Biochemist: The target is a DUF5348 domain-containing protein from Bacillales, possibly just one domain of it, and the binder is a nanobody.

Target sequence: MTIYQEMIYDDDSDRWIVDFNGRFYGLHCGETFELAIGKTAIPCRIELDSVWYIVLQGIRFNLRKQDTYRIII

Starting nanobody: QVQLQESGGGLVQAGGSLRLSCVASGRALSDLFNVWFRQAPGKERKFVAAIYGDGTGYAESVKGRFTISRDNAKNTVHLQMNSLKPEDTAVYYCHSLDFSEGQDYWGKGTQVTVSS

Modelled complex:
């Protein structure tokens, strides 16, 4: 059974956090996970420079703080 | 809701070039994460190239030979394939990811055959 987590931005910590059934974990730069979209899961790595972004398939995607992303970590 | 239609495939000799197109309806491709995949007979579908916003990415096996681009006015993503090799022979699929709706869409594919 594949278990998906939601990744959301936390303004207080300036960190993307993952909800493990009510337990929150703050992601660190360099961490890898899969971004889940529809029936597709794509390996990526989260990083920070002036903004938080992920690298997927060689492309930088700046994370939008208002969005929730589904991941497999 | 989103429909993708590939074109531009065909038969070409090694060293030649082809330009693939993927025309979309239903959503602007500028809002989507757009990917080309390819699948050789009996093999798994493999990533080739992606474009999102101003960013592009390539599989190592095609870097320097293939170029992905997007024409927003025509709602079309292109894959320019140069210096083609027999191992590039595959069905090429257009794929779009809608991060906001959590949906993905696939085209039906276009055949590329590279003869030696």
């Amino acid at each position: 059974m594949t278990i998906y987590q939601e990744m959301i931005y936390d303004d207080d910590s300036d960190r993307w956090i993952v909800d493990f059934n009510g337990r929150f974990y703050g992601l660190h730069c360099g961490e890898t996970f899969e971004l889940a979209i529809g029936k597709t899961a794509i390996p990526c790595r989260i990083e920070l420079d002036s903004v938080w972004y992920i690298v997927l398939q060689g492309i930088r995607f700046n994370l939008r703080k208002q969005d929730t992303y589904r991941i497999i970590i | 809701q989103v429909q993708l239609q590939e074109s531009g495939g065909g038969l070409v000799q090694a060293g030649g070039s082809l330009r693939l197109s993927c025309v979309a309806s239903g959503r602007a491709l500028s809002d989507l994460f757009n990917v080309w995949f390819r699948q050789a007979p009996g093999k798994e579908r493999k990533f080739v190239a992606a474009i999102y916003g101003d960013g592009t990415g390539y599989a190592e096996s095609v870097k320097g030979r293939f170029t992905i681009s997007r024409d927003n006015a025509k709602n079309t993503v292109h894959l320019q394939m140069n210096s083609l090799k027999p191992e590039d022979t595959a069905v090429y699929y257009c794929h779009s990811l809608d991060f906001s709706e959590g949906q993905d869409y696939w085209g039906k594919g276009t055949q590329v055959t590279v003869s030696s």

What is the site like?

Structural biologist: It combines largely hydrophobic strands with more polar loops. Numbering is sequential along each chain, not an antibody scheme. All structures and binding effects here are computed, with no experimental test.

Biochemist: Does replacing the binder's leucine 97 with alanine, in CDR3, weaken binding?

Structural biologist: No, it is predicted to be equivalent. Leu97 rests against target Ile37, while alanine makes no lasting contact, so that packing seems dispensable here. The starting design remains our reference.

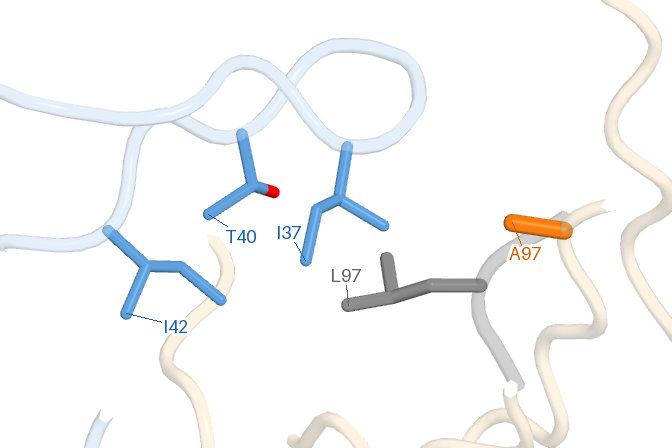
Leucine 97 to alanine near target Ile37, Thr40 and Ile42, with the old side chain gray, the new orange and target residues blue. In every panel, a dashed line is a polar contact in that particular model; a bond that most other predictions lack is treated as absent in the text.

Biochemist: If I drop tyrosine 52 to aspartate, in CDR2, do I miss a better binder?

Structural biologist: No, predicted binding is about the same. Tyrosine lies against target Phe61, which aspartate only grazes, so this aromatic pairing apparently adds little. Tyr52 stays.

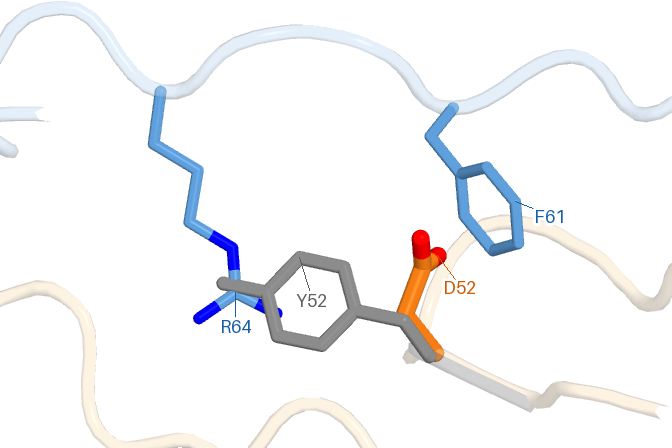
Tyrosine 52 to aspartate near target Phe61 and Arg64, with the old binder laid onto the new pose.

Biochemist: Before I order aspartate 104 to lysine, in CDR3, does it hurt?

Structural biologist: Yes, predicted binding suffers. Asp104 skims target Ile37, Gly38 and Lys39, whereas the lysine design has no reliable pose. A positive charge beside Lys39 may be unwelcome, and Asp104 stays.

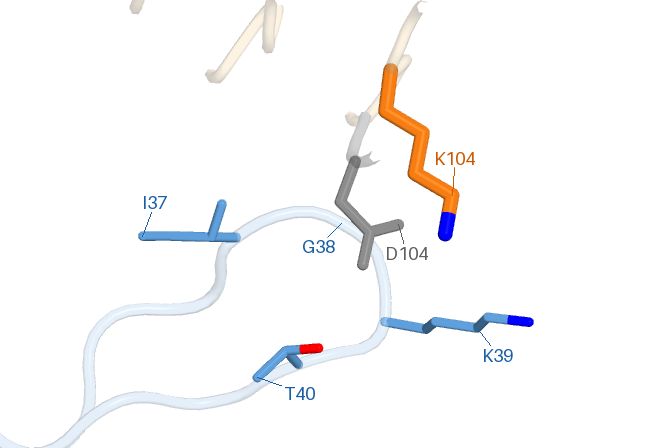
Aspartate 104 to lysine near target Ile37, Gly38, Lys39 and Thr40.

Biochemist: Glycine 102 to leucine, in CDR3, binds about as well as the reference. True or false?

Structural biologist: False; it is predicted to bind better and becomes the reference. Glycine makes no stable contact, leucine brushes target Thr68, and binder Tyr52 gains packing against target Ile59. Such light contact explains little, though replacing flexible glycine may steady the loop.

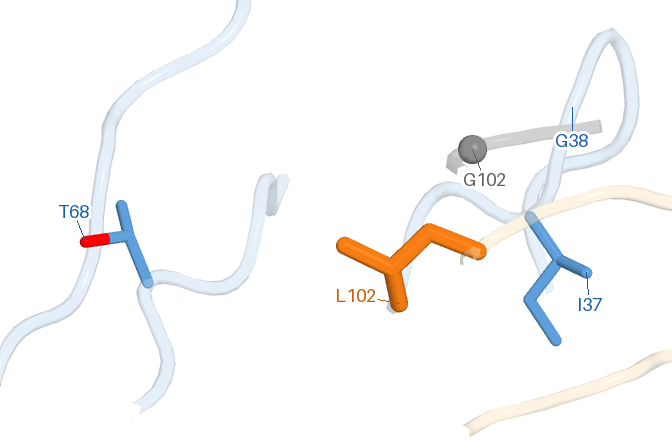
Glycine 102 to leucine near target Ile37, Gly38 and Thr68.

Biochemist: How does phenylalanine 33 to asparagine, in CDR1, alter recognition?

Structural biologist: Predicted recognition worsens sharply. The ring covers target Leu56 and Ile59, and with asparagine no convincing complex emerges. A small polar amide probably suits that greasy patch poorly, so Phe33 stays.

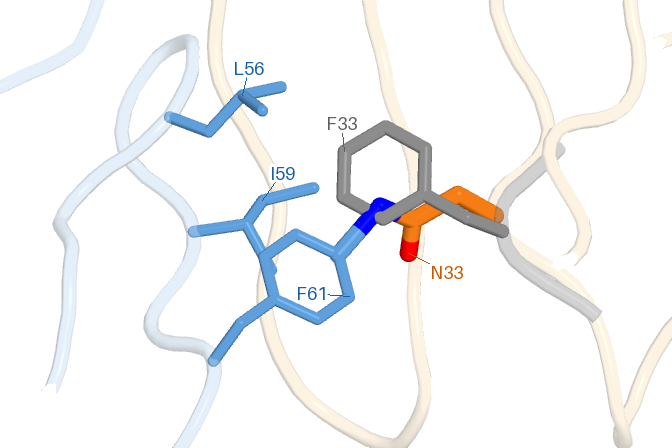
Phenylalanine 33 to asparagine near target Leu56, Ile59 and Phe61.

Biochemist: Does glycine 57 to asparagine, in CDR2, outperform the reference?

Structural biologist: Yes, in the predictions, and it becomes the reference. Glycine hardly reaches target Gln57 and Ile59. Asparagine packs against both and Gly58, and hydrogen-bonds to the Gln57 backbone, plausibly anchoring CDR2. Binder Phe33 also gains contact with target Gln57.

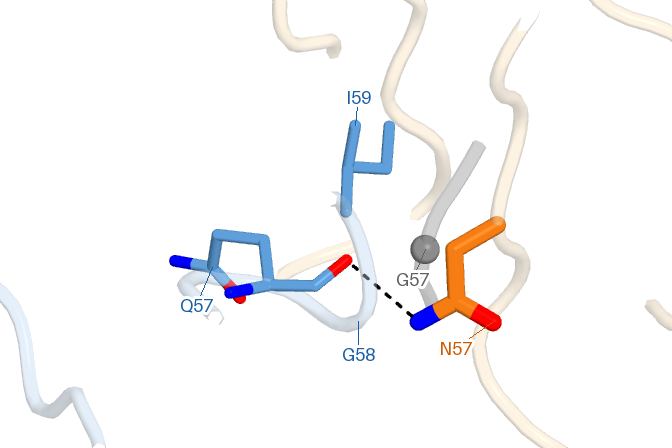
Glycine 57 to asparagine near target Gln57, Gly58 and Ile59.

Biochemist: Would asparagine 57 to glutamate make a weaker binder?

Structural biologist: Yes, it is predicted to be weaker, so Asn57 stays. Glutamate still meets target Gly58 and Ile59 but loses the packing and hydrogen bond with target Gln57, perhaps because it is longer and cannot donate a hydrogen bond. Binder His95 also leaves target Thr40.

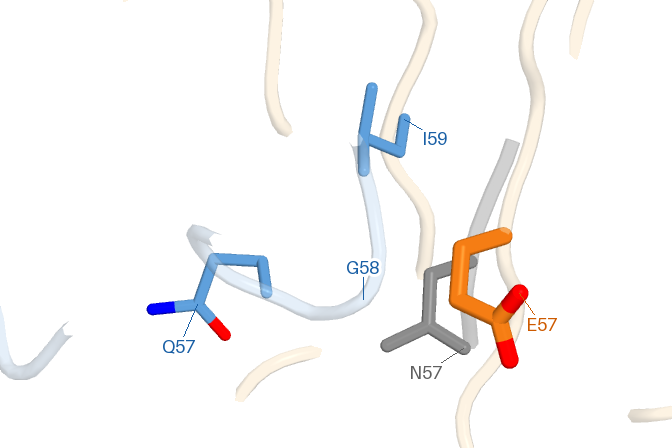
Asparagine 57 to glutamate near target Gln57, Gly58 and Ile59.

Biochemist: I'm tempted to skip phenylalanine 33 to leucine. Would I miss an improvement?

Structural biologist: No, skip it; predicted binding declines. Leucine keeps target Ile59 and reaches Phe61 but gives up Leu56 and Gln57, and binder Asn57 loses target Ile59. Binder Phe99 gains packing on target Ile54, and binder Trp106 a hydrogen bond to target Thr40, evidently without compensating. Position 33 seems to need the ring's breadth as well as hydrophobicity.

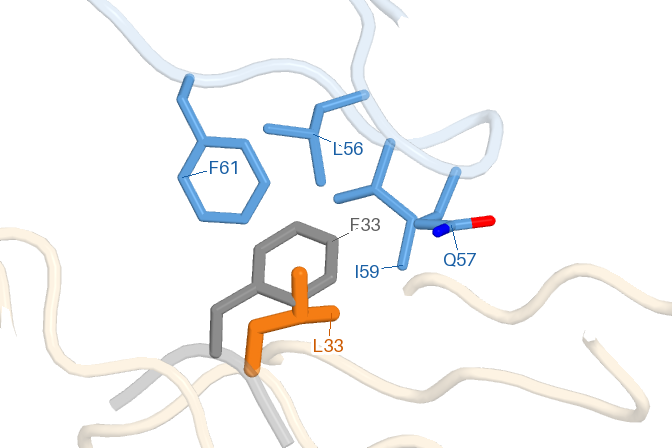
Phenylalanine 33 to leucine near target Leu56, Gln57, Ile59 and Phe61.

Biochemist: Before phenylalanine 99 to tyrosine, in CDR3, goes on my order sheet, does it hurt?

Structural biologist: Yes, predicted binding suffers badly. Phe99 nestles among target Leu35, Ile37, Leu56 and Phe61, while the tyrosine design finds no dependable placement. The hydroxyl may lack room or a polar partner there. Phe99 stays.

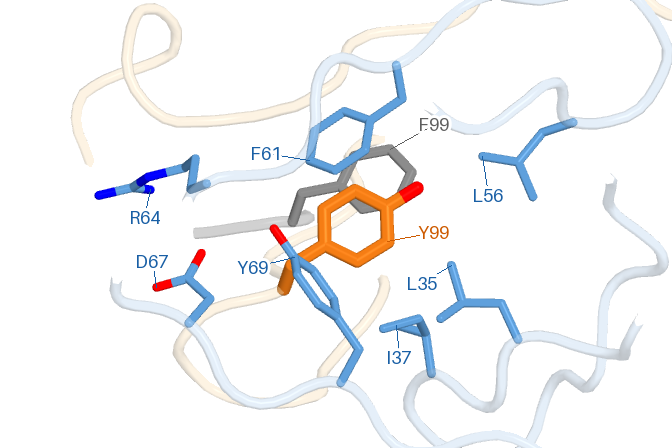
Phenylalanine 99 to tyrosine near target Leu35, Ile37, Leu56, Phe61, Arg64, Asp67 and Tyr69.

Biochemist: Claim: leucine 102 to phenylalanine leaves binding about equal.

Structural biologist: False; it is predicted to bind better and becomes the reference. By now Leu102 packs against target Tyr69 and shares a backbone-to-backbone hydrogen bond with target Gly38. Phenylalanine keeps both and adds target Asp67, so the ring probably covers this loop more fully.

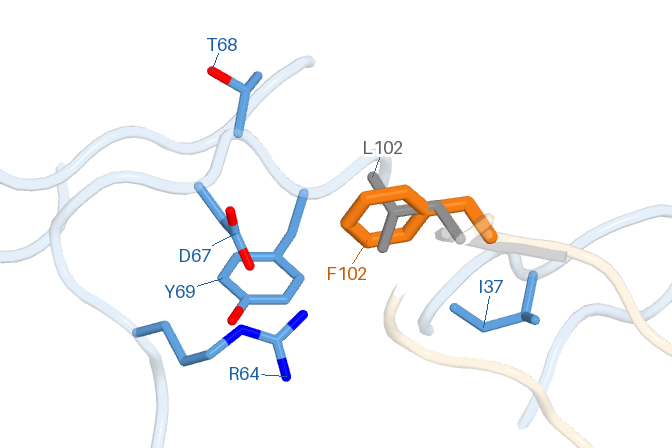
Leucine 102 to phenylalanine near target Ile37, Arg64, Asp67, Thr68 and Tyr69.

Biochemist: What does asparagine 57 to glutamine do to recognition?

Structural biologist: It worsens greatly in the model. Asparagine fits against target Gln57 and Gly58, bonding to the former's backbone, whereas glutamine yields no trustworthy pose. The amide is retained, so the extra length is the likely problem. Asn57 stays.

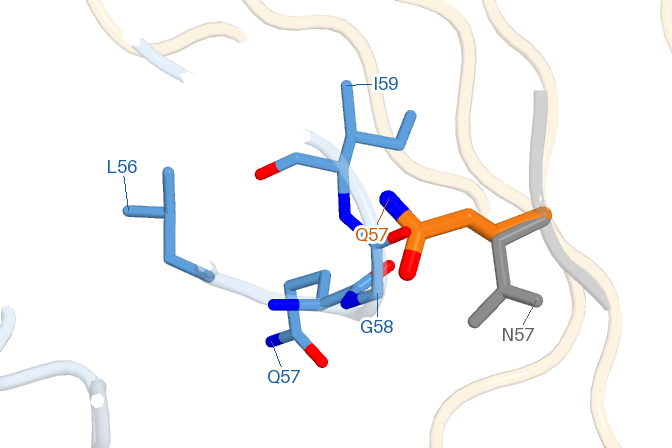
Asparagine 57 to glutamine near target Leu56, Gln57, Gly58 and Ile59, with the variant laid onto the earlier pose.

Biochemist: Does a design combining asparagine 57 to histidine, phenylalanine 102 to arginine and aspartate 104 to threonine beat the reference?

Structural biologist: No, it is predicted to fall far short, with no credible pose, and none is kept. It disturbs Asn57's hydrogen bond, Phe102's packing, and the hydrogen bonds Asp104 now makes to target Thr40 and the Lys39 backbone. No single replacement can be blamed.

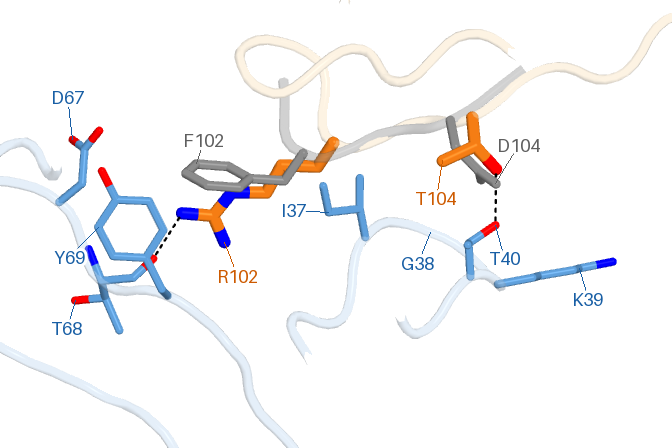
Phenylalanine 102 to arginine and aspartate 104 to threonine near target Ile37, Gly38, Lys39, Thr40, Asp67, Thr68 and Tyr69.

Biochemist: I wonder whether glutamine 103 to alanine, in CDR3, weakens binding.

Structural biologist: It is predicted to be equivalent. Either residue only skims target Ile37 and Gly38, suggesting this side chain contributes little. The reference is unchanged.

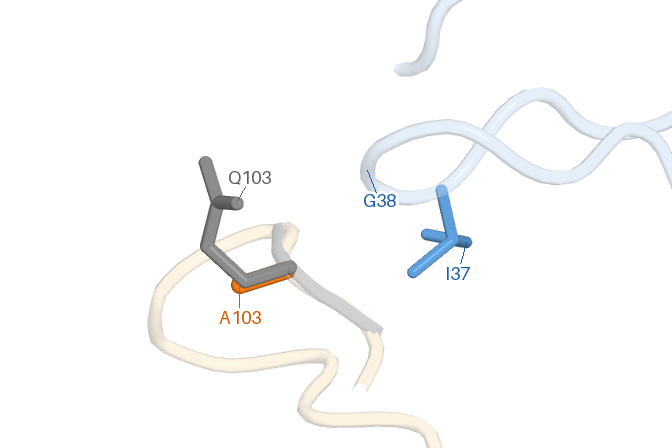
Glutamine 103 to alanine near target Ile37 and Gly38.

Biochemist: Would dropping leucine 97 to methionine cost me a better binder?

Structural biologist: No, drop it; predicted binding falls steeply. Both residues contact target Ile37 and Ile42, but binder Phe99 loses a backbone hydrogen bond to target Arg64, and binder Phe102 trades target Asp67 for Thr68. Since alanine was tolerated earlier, methionine's longer chain may be displacing the loop.

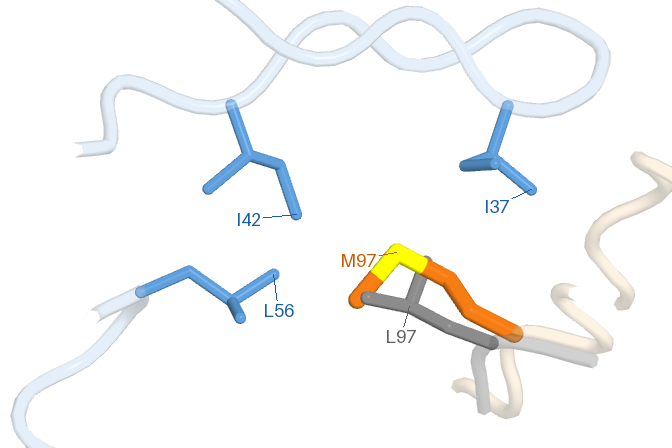
Leucine 97 to methionine near target Ile37, Ile42 and Leu56.

Biochemist: On the current reference, does phenylalanine 99 to tyrosine hurt?

Structural biologist: Yes, predicted binding again suffers severely. Phe99 has the same hydrophobic neighbors plus its backbone bond to target Arg64, and tyrosine leaves the pose uncertain. The pocket still appears to reject a hydroxyl, so Phe99 stays.

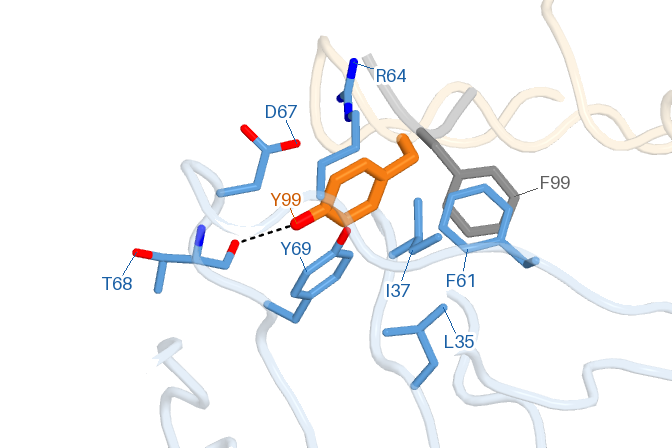
Phenylalanine 99 to tyrosine near target Leu35, Ile37, Phe61, Arg64, Asp67, Thr68 and Tyr69.

Biochemist: True or false: leucine 97 to isoleucine binds about equally?

Structural biologist: True, as modeled. Both sit against target Ile37 and Ile42, consistent with a position that accepts compact aliphatic residues. Leu97 stays.

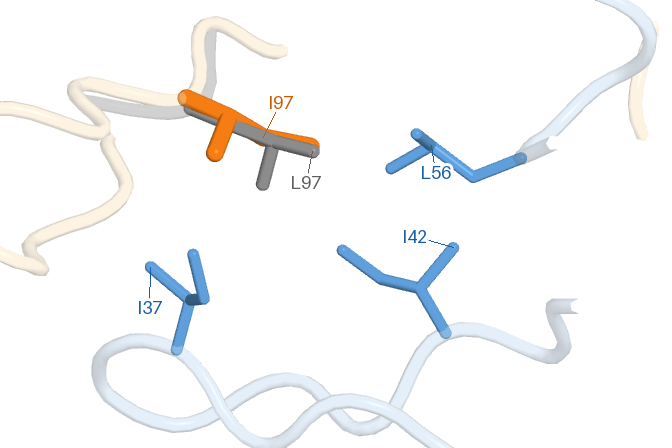
Leucine 97 to isoleucine near target Ile37, Ile42 and Leu56.

Biochemist: How does alanine 50 to threonine, in CDR2, affect recognition?

Structural biologist: Predicted recognition is essentially unchanged. Alanine grazes target Gln57 and Ile59; threonine hydrogen-bonds to the first and packs against the second, while binder Phe33 swaps target Gln57 for Phe61. An added hydrogen bond need not bring a net gain, and Ala50 stays.

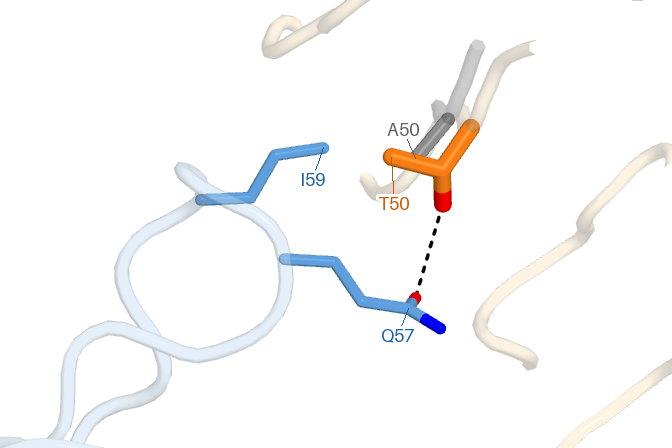
Alanine 50 to threonine near target Gln57 and Ile59.

Biochemist: Does aspartate 98 to glutamine, in CDR3, outperform the reference?

Structural biologist: No, it is predicted to do much worse, without a reliable pose. Asp98 scarcely reaches target Ile37, so contacts don't explain this; it may support the loop's shape. It stays.

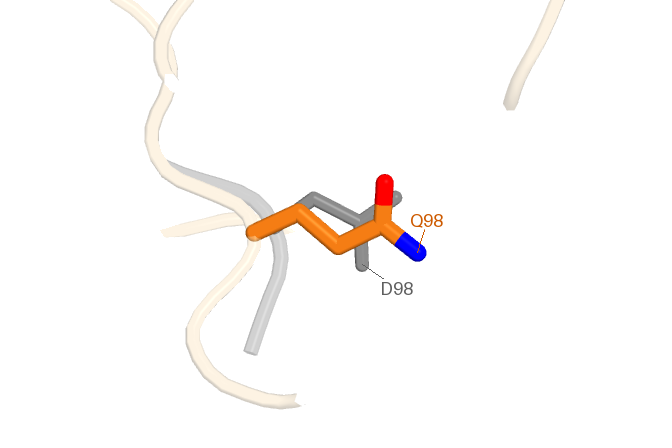
Aspartate 98 to glutamine, with the variant laid onto the earlier pose and no target residue close enough to draw.

Biochemist: Is binding weaker with alanine 28 to threonine in CDR1, plus serine 100 to phenylalanine and glutamate 101 to arginine in CDR3?

Structural biologist: It is predicted to be stronger, in fact, and all three are kept. Serine only brushes target Arg64, whereas phenylalanine packs against it, as aromatic rings often do with arginine. Positions 28 and 101 make no persistent contact before or after, but no replacement is tested alone, so the credit cannot be assigned.

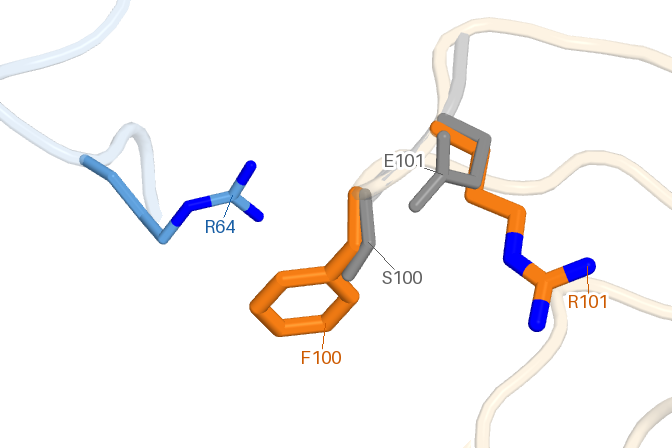
Serine 100 to phenylalanine and glutamate 101 to arginine near target Arg64.

Biochemist: Which design is best overall?

Structural biologist: That one, carrying Thr28, Asn57, Phe100, Arg101 and Phe102. It is predicted to bind far better than the start, with a confidently modeled interface.

Final nanobody: QVQLQESGGGLVQAGGSLRLSCVASGRTLSDLFNVWFRQAPGKERKFVAAIYGDGTNYAESVKGRFTISRDNAKNTVHLQMNSLKPEDTAVYYCHSLDFFRFQDYWGKGTQVTVSS

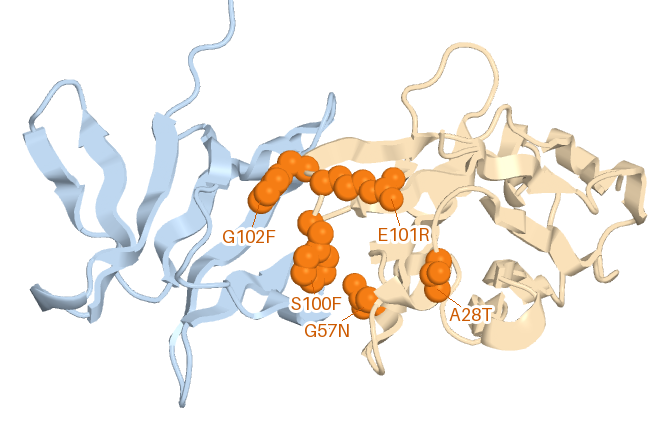
The final complex, with the target pale blue, the binder pale orange and side chains that differ from the start as orange spheres.

Biochemist: So what does this target want?

Structural biologist: The predictions favor phenylalanine at binder positions 33 and 99, covering the hydrophobic strands around target Leu35, Ile37, Leu56, Ile59 and Phe61, and at 102, against target Asp67 and Tyr69. Around these, they favor a short amide, Asn57, bonding to the target's Gln57 backbone, and Asp104 bonding to target Lys39 and Thr40. Asp98 is worth preserving and position 97 suits a compact aliphatic residue, while Phe100 is supported only in combination. Binder positions 50, 52 and 103 look more forgiving. The predictions disfavor smaller side chains at 33, a hydroxyl on the ring at 99, longer side chains at 57, methionine at 97, glutamine at 98 and lysine at 104.